Designing a minibinder against a phosphopantetheine-binding protein

A serine at the start of a helix, in an Asp-Ser-Leu motif, marks this site on a phosphopantetheine-binding protein from Pseudomonadota. In carrier proteins of this kind, such a serine typically bears the phosphopantetheine arm. All structures and binding outcomes described here are computational estimates, and none has been measured.

The target, possibly one domain of a larger protein, is: MNTELAQILGDILSVDRPLDGSESLSILGLDSLSVIRLVVKIEEDLHIRFPEEALQASTFLTVDSLSAVVSDLVKDAGI

The starting minibinder, of 67 residues, is: QSEAEEEDRLRRLAEIIAFALEDYSPEERERVFREVLREFGEDEEEREALRAFYRAELLAELEAESQ

Backbone model:
């Protein structure tokens, strides 16, 4: 998982431990307000923009689903 | 920071809000949106712009549902 993404997730979700990829983001505390904060922070800190097709519920189901999408976006941006 | 860059940021924020709330009731959407205005709106002009962008999203969704 991208190191910056791990830090953003821990900050937004208030989790002070390593996250397992299979963990549900909603069970970890992600809700409508925190998902807004999360996407804004990811786009600002990683200098990427989620395309419309990536802004869907399936992206934010688990740590793994979000991590995979963000990893692809970072690679596409050449960072 | 330029006004054009700030407007683009606010447009983007409205798009993100529309995604985050698409499965929520109108009442929950209003509640969360008020919280967003408190946290992200720096002044009246930004809050009004965000309100306008988000209202456009809600009207578009409502019109689609009436089909």
């Amino acid at each position: 998982m991208n190191t910056e993404l791990a830090q953003i997730l821990g900050d937004i979700l208030s989790v002070d431990r390593p996250l397992d990829g299979s963990e549900s983001l909603s069970i970890l505390g992600l809700d409508s307000l925190s998902v807004i904060r999360l996407v804004v922070k990811i786009e600002e800190d990683l200098h990427i923009r989620f395309p419309e097709e990536a802004l869907q519920a399936s992206t934010f189901l688990t740590v793994d689903s979000l991590s995979a999408v963000v990893s692809d976006l970072v690679k596409d941006a050449g960072i | 920071q330029s006004e054009a860059e700030e407007e683009d940021r606010l447009r983007r924020l409205a798009e993100i809000i529309a995604f985050a709330l698409e499965d929520y009731s109108p009442e929950e959407r209003e509640r969360v949106f008020r919280e967003v205005l408190r946290e992200f709106g720096e002044d009246e002009e930004e809050r009004e712009a965000l309100r306008a962008f988000y209202r456009a999203e809600l009207l578009a969704e409502l019109e689609a549902e009436s089909q």

In the starting model, the binder's first helix sets Ile16, Ile17 and Ala20 against target Ile36, with Ile16 also reaching Val39. Binder Phe19 lies against target Leu55, Gln56 and Phe60, while binder Asp8 and Arg12 form salt bridges with target Arg49 and Glu43, respectively. The binder's loop residue Tyr24 meets target Ser32, and its second helix presents Glu35, Glu39 and Phe40 to the target surface from Leu33 to Val40. Each trial applies its swaps to the binder that is the running best, initially this one.

1. Versus the running best, Y24F with E35Q is predicted to bind about equally well. Binder Phe24 rests against target Ser32 as the tyrosine does, suggesting that the hydroxyl adds little. Binder Gln35 only grazes target Leu33, where the glutamate makes fuller contact. Neither swap is kept.

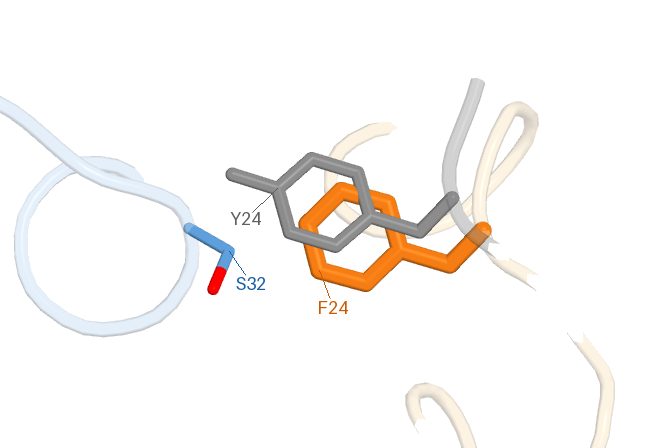
Y24F beside target Ser32, with the old side chain in gray, the new one in orange and the target's residues in blue. These views use one predicted model apiece and draw its polar contacts as dashes; the discussion ignores those that don't recur across predictions.

2. For L13Q, E35K and F40Y together, the computed verdict is that binding worsens. Binder Gln13 gives up the leucine's light touch on target Ile36 and Val40, and Lys35 loses target Leu33. Binder Tyr40 keeps target Ile36 and Arg37 and hydrogen-bonds to the Arg37 backbone, but leaves Val40. The lost nonpolar contact may outweigh this bond and new contacts from binder Ala20 and Val36.

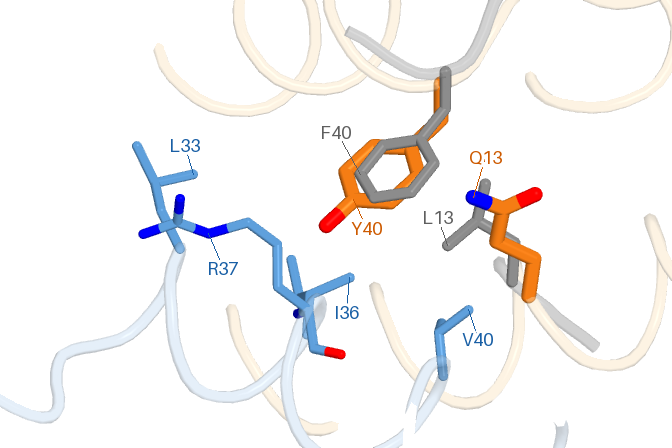
F40Y and L13Q with target Leu33, Ile36, Arg37 and Val40.

3. Once I17Y, F19Y and Y24S are made, binding is expected to stay roughly level with the running best. Binder Tyr17 still meets target Ile36, and Tyr19 retains the phenylalanine's partners while adding a hydrogen bond to the target Gln56 backbone. The small Ser24 scarcely reaches target Ser32, but binder Leu21 now lies against it. Both new tyrosines seem tolerated, though the running best is unchanged.

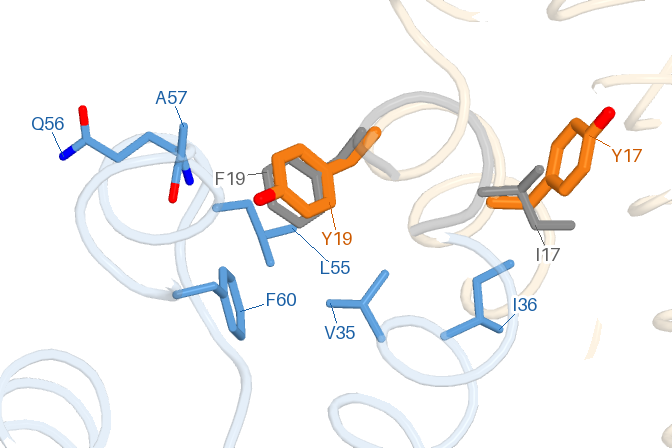
F19Y and I17Y with target Ile36, Leu55, Gln56 and Phe60.

4. Against the running best, R12K with F40L is predicted to bind worse. Binder Lys12 preserves the arginine's salt bridge to target Glu43 and its hydrogen bond to the Phe50 backbone. Binder Leu40, however, only brushes target Ile36, whereas the phenylalanine spans Ile36, Arg37 and Val40. Binder Glu35 also loses target Leu33. Despite some new contacts elsewhere, removing the broad ring is the likelier cost, though neither swap is tested alone.

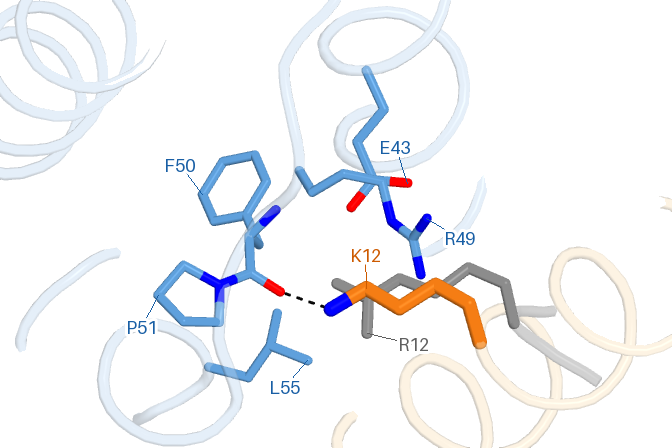
R12K with target Glu43, Arg49 and Phe50.

5. The computed verdict on E35W with E39Q is that binding worsens sharply. The variant cannot be placed reliably on the target, so only the old contacts offer clues. Glutamine lacks the charge with which binder Glu39 pairs with target Arg37, and tryptophan puts a much larger group beside target Leu33. Either could be responsible.

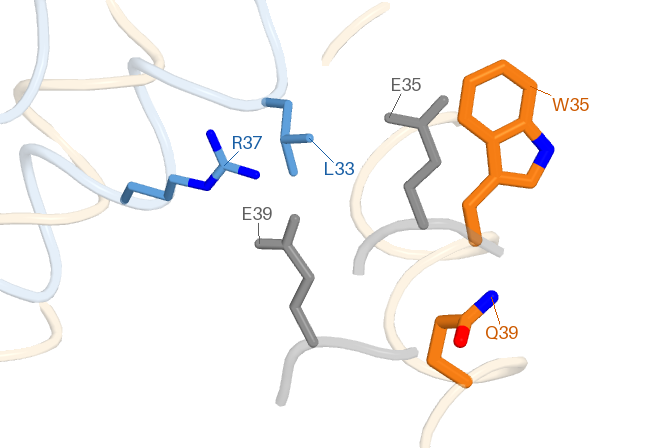
E39Q and E35W near target Leu33 and Arg37, with the variant laid onto the earlier design's pose.

6. With I16Y and F19Y in place, binding is expected to fall far below the running best. The model gives no dependable arrangement of the complex. Since Tyr19 is tolerated in trial 3, suspicion falls on binder position 16, where isoleucine fits against target Ile36 and Val39. A long ring with a polar tip may not fit that nonpolar space, particularly beside a second tyrosine.

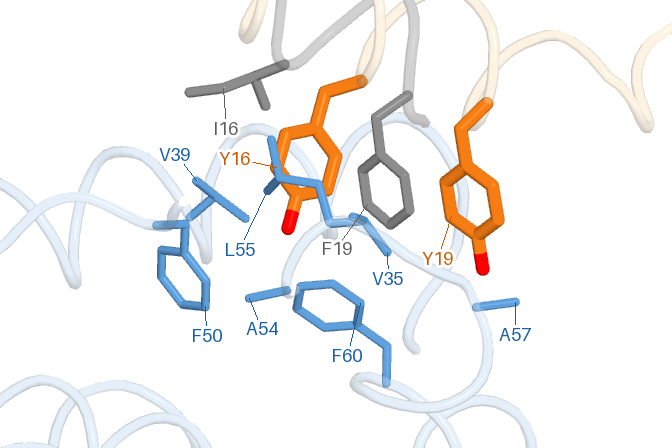
I16Y and F19Y with target Val35, Val39, Leu55 and Phe60.

7. Versus the running best, the combination of R12Y, A20L and E35N is predicted to bind far worse. Its position on the target is uncertain. Tyrosine cannot reproduce binder Arg12's salt bridge to target Glu43, and leucine may crowd target Ile36 where binder Ala20 fits closely. Asparagine also shortens the side chain facing target Leu33. These effects cannot be separated.

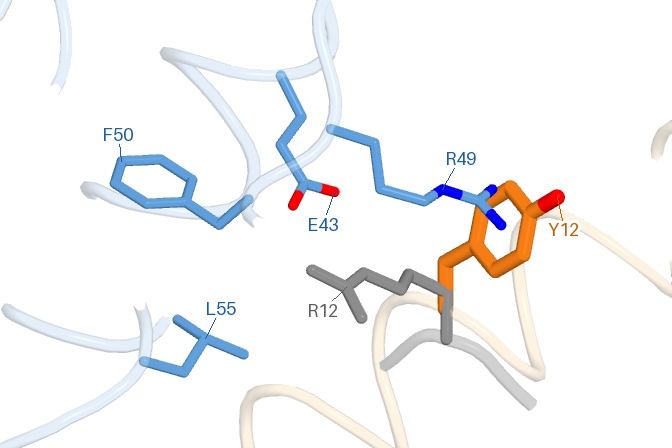
R12Y near target Glu43, Arg49 and Phe50, with the variant laid onto the earlier design's pose.

8. For R12E, I16M and F40Y, the computed verdict is much weaker binding. No trustworthy complex emerges. Reversing the charge at binder position 12 would set an acid against target Glu43, a plausible penalty even with the positive Arg49 nearby. Methionine also replaces the branched binder Ile16 with a more flexible chain, and the share of Tyr40 is unknown.

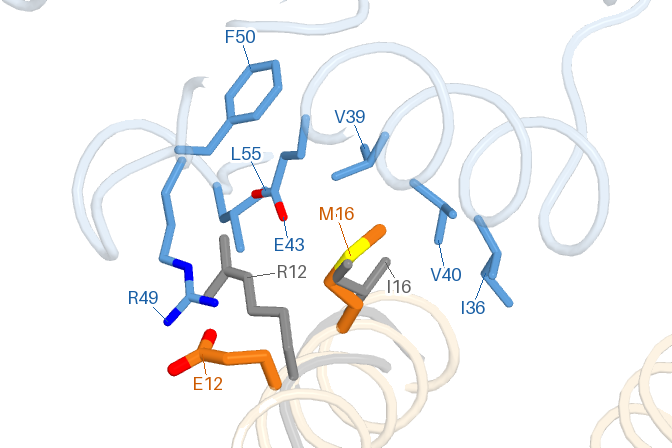
R12E and I16M near target Ile36, Val39, Glu43 and Arg49, with the variant laid onto the earlier design's pose.

9. Once I17T and E35Q are introduced, binding is expected to rise far above the running best. Binder Thr17 touches target Ile36 as the isoleucine does, and Gln35 lies against target Leu33 as the glutamate does, so the contacts do not explain the gain. Threonine keeps a branched shape in less space, and glutamine removes a charge beside a nonpolar residue. E35Q brings no gain alongside Y24F in trial 1, which hints at Thr17 or the pairing. Both swaps enter the running best.

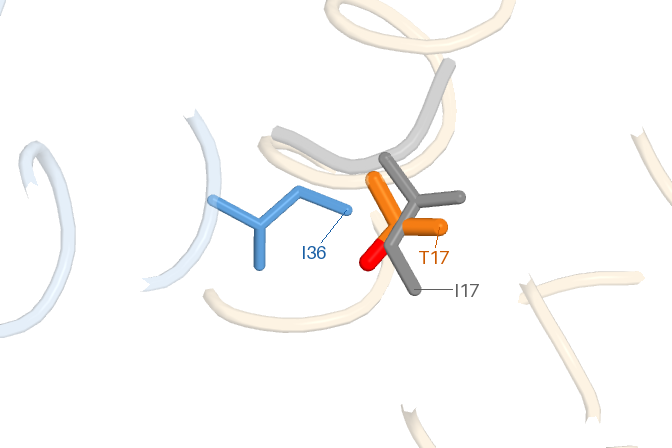
I17T beside target Ile36.

10. Compared with this new running best, R12A, L21E and E39F together are predicted to bind far worse. The binder has no convincing placement. The variant removes both binder Arg12's bridge to target Glu43 and binder Glu39's bridge to target Arg37, and puts a charge at position 21, near target Ser32. Losing charge pairs on both helices is a reasonable explanation.

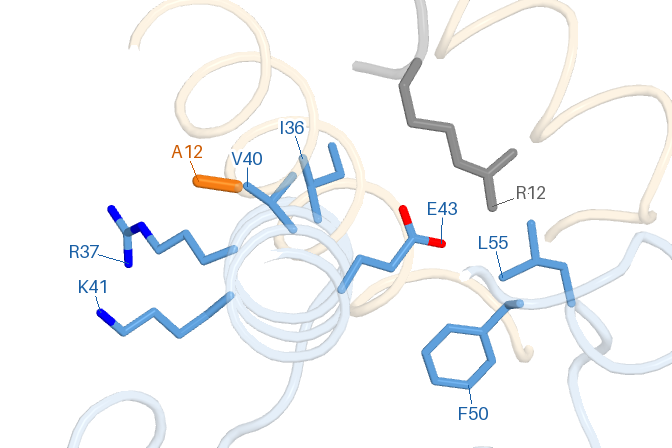
R12A near target Glu43, Phe50 and Leu55, with the variant laid onto the earlier design's pose.

11. The computed verdict on L21A with E39Q is a steep drop in binding. Binder Gln39 only skims target Leu33 and Arg37, and the salt bridge is gone. Binder Ala21 loses the leucine's faint contact with target Ser32, although Tyr24 gains a hydrogen bond to that serine. As glutamine is close to glutamate in size, and E39Q also features in trial 5, the missing charge is the leading suspect.

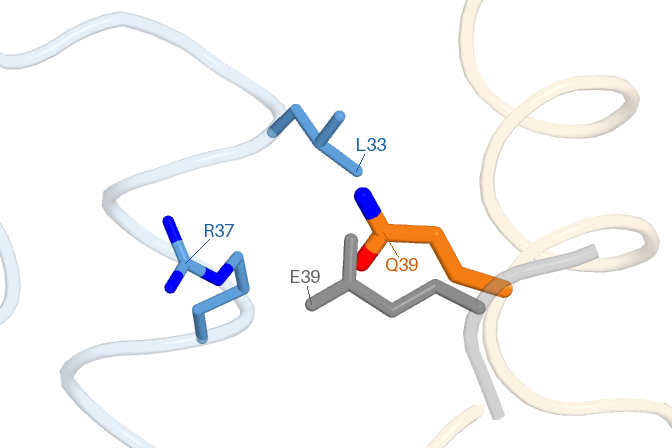
E39Q with target Leu33 and Arg37.

12. With I16N, A20P and E39S made, binding is expected to decrease greatly relative to the running best. The modelled pose is unreliable, and each swap has a plausible cost. Binder Asn16 offers a polar amide to target Ile36 and Val39, Pro20 lacks the backbone NH that supports a helix, and Ser39 cannot form a salt bridge with target Arg37.

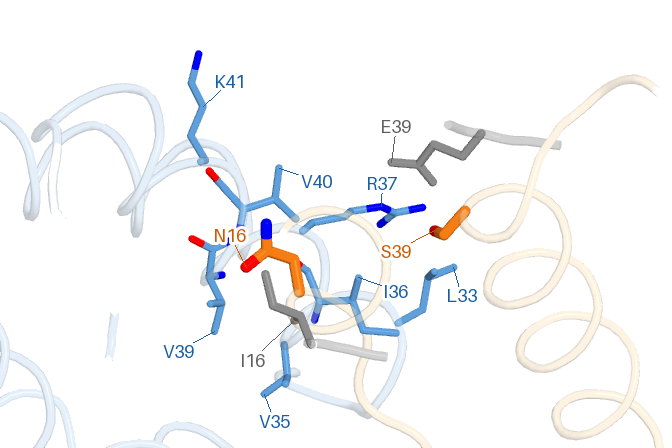
I16N and E39S near target Ile36, Arg37 and Val39, with the variant laid onto the earlier design's pose.

13. Versus the running best, the set F19D, Q35A and V36A is predicted to bind far worse. The model settles on no credible interface. Aspartate replaces the binder ring that covers target Leu55, Gln56 and Phe60 with a small charged group, probably a poor match for this largely nonpolar patch. The alanines also trim the binder surface facing target Leu33 and Ile36.

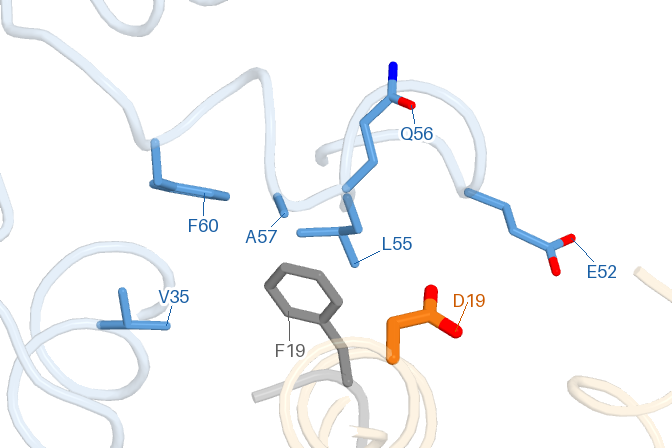
F19D near target Leu55, Gln56 and Phe60, with the variant laid onto the earlier design's pose.

14. For R9E, A20S and Y24F, the computed verdict is that binding worsens greatly. Here too the pose is in doubt. Binder Arg9 has no lasting target contact, and Phe24 is tolerated in trial 1, which points tentatively to Ser20 placing a hydroxyl against target Ile36. The charge reversal at position 9 could also act indirectly, by disturbing the binder's own helix.

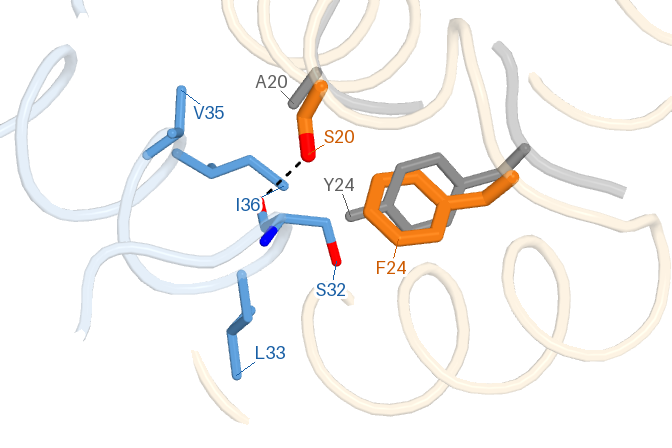
A20S and Y24F with target Ser32, Leu33, Val35 and Ile36.

15. Once Y24E, Q35F and F40Y are made, binding is expected to increase relative to the running best. Binder Glu24 hydrogen-bonds to target Ser32, a natural partner for a carboxylate, and Phe35 keeps the contact with target Leu33. The ring at binder position 40 shifts from target Ile36 and Arg37 to Val40. Binder Ala20 gains target Val35 and a backbone hydrogen bond to Ser32, while binder Val36 meets target Ile36. Tyr40 also appears in trials 2 and 8, so its value may depend on its neighbours. All three swaps are carried forward.

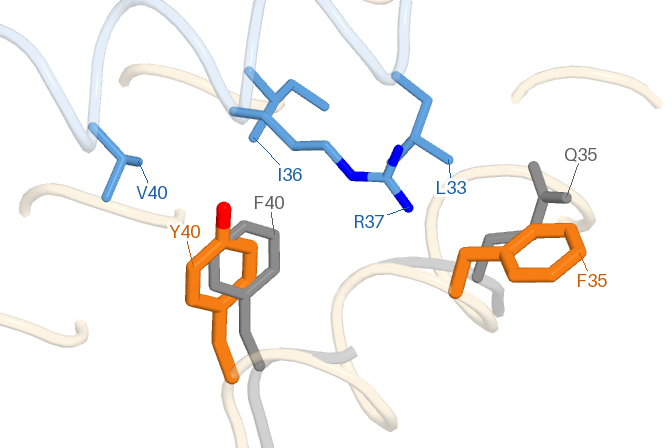
F40Y and Q35F with target Leu33, Ile36, Arg37 and Val40.

16. Against that running best, L21T, F35Q and G41A together are predicted to bind better. Binder Thr21 touches target Ser32 as lightly as the leucine does, the restored Gln35 still meets target Leu33, and Ala41 has no persistent target contact. Binder Phe19 even loses a contact with target Val35, so the interface offers no clear explanation. Alanine might stiffen the binder loop, but it is not tested alone. These swaps are kept.

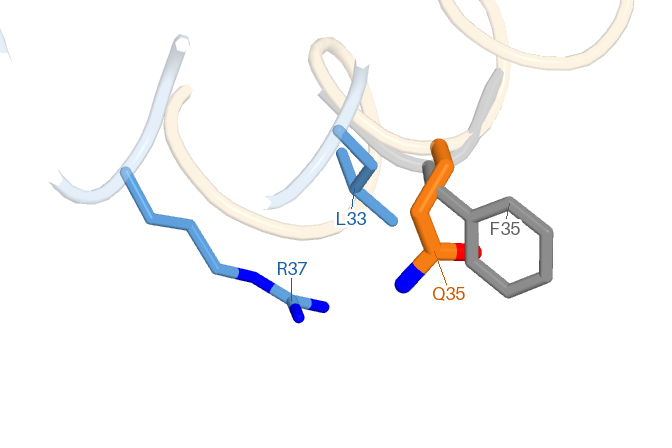
F35Q with target Leu33 and Arg37.

The overall best is the design from trial 16, which differs from the start by I17T, L21T, Y24E, E35Q, F40Y and G41A. It has a confidently modelled interface and is predicted to bind far better than the starting design.

Its sequence is: QSEAEEEDRLRRLAEITAFATEDESPEERERVFRQVLREYAEDEEEREALRAFYRAELLAELEAESQ

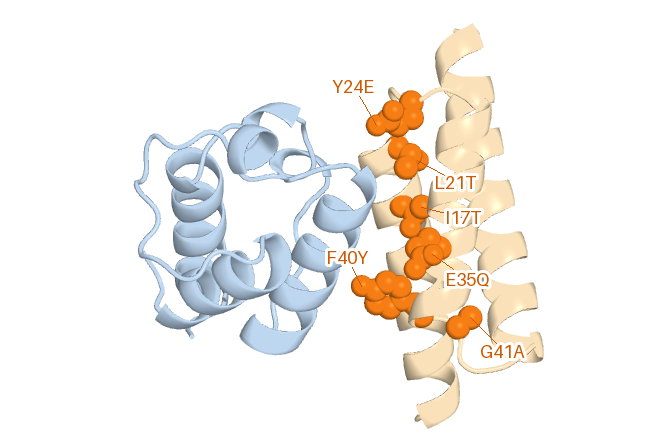
The whole final complex, with the target in pale blue, the binder in pale orange and the side chains that differ from the start as orange spheres.

Because the swaps come in groups, what this target wants at any one position remains an inference. The predictions favor a close-fitting nonpolar centre over target Val35, Ile36 and Val39, supplied by isoleucine at binder position 16 and alanine at 20, with threonine at 17 and valine at 36 alongside. They favor an aromatic ring at binder position 19 for target Leu55, Gln56 and Phe60, and another at 40 near target Val40.

Around this centre, the predictions favor complementary charges: binder Arg12 for target Glu43, and binder Glu39 for target Arg37. Binder Asp8 also pairs with target Arg49, though it is never varied. The edges look more permissive, with the best design offering Glu24 as a hydrogen-bond partner for target Ser32 and an uncharged Gln35 beside target Leu33. The changes to avoid, on these predictions, are removing or reversing the charges at binder positions 12 and 39, putting bulky or polar residues at 16 or 20, placing proline in the first helix, and giving up the rings at 19 and 40.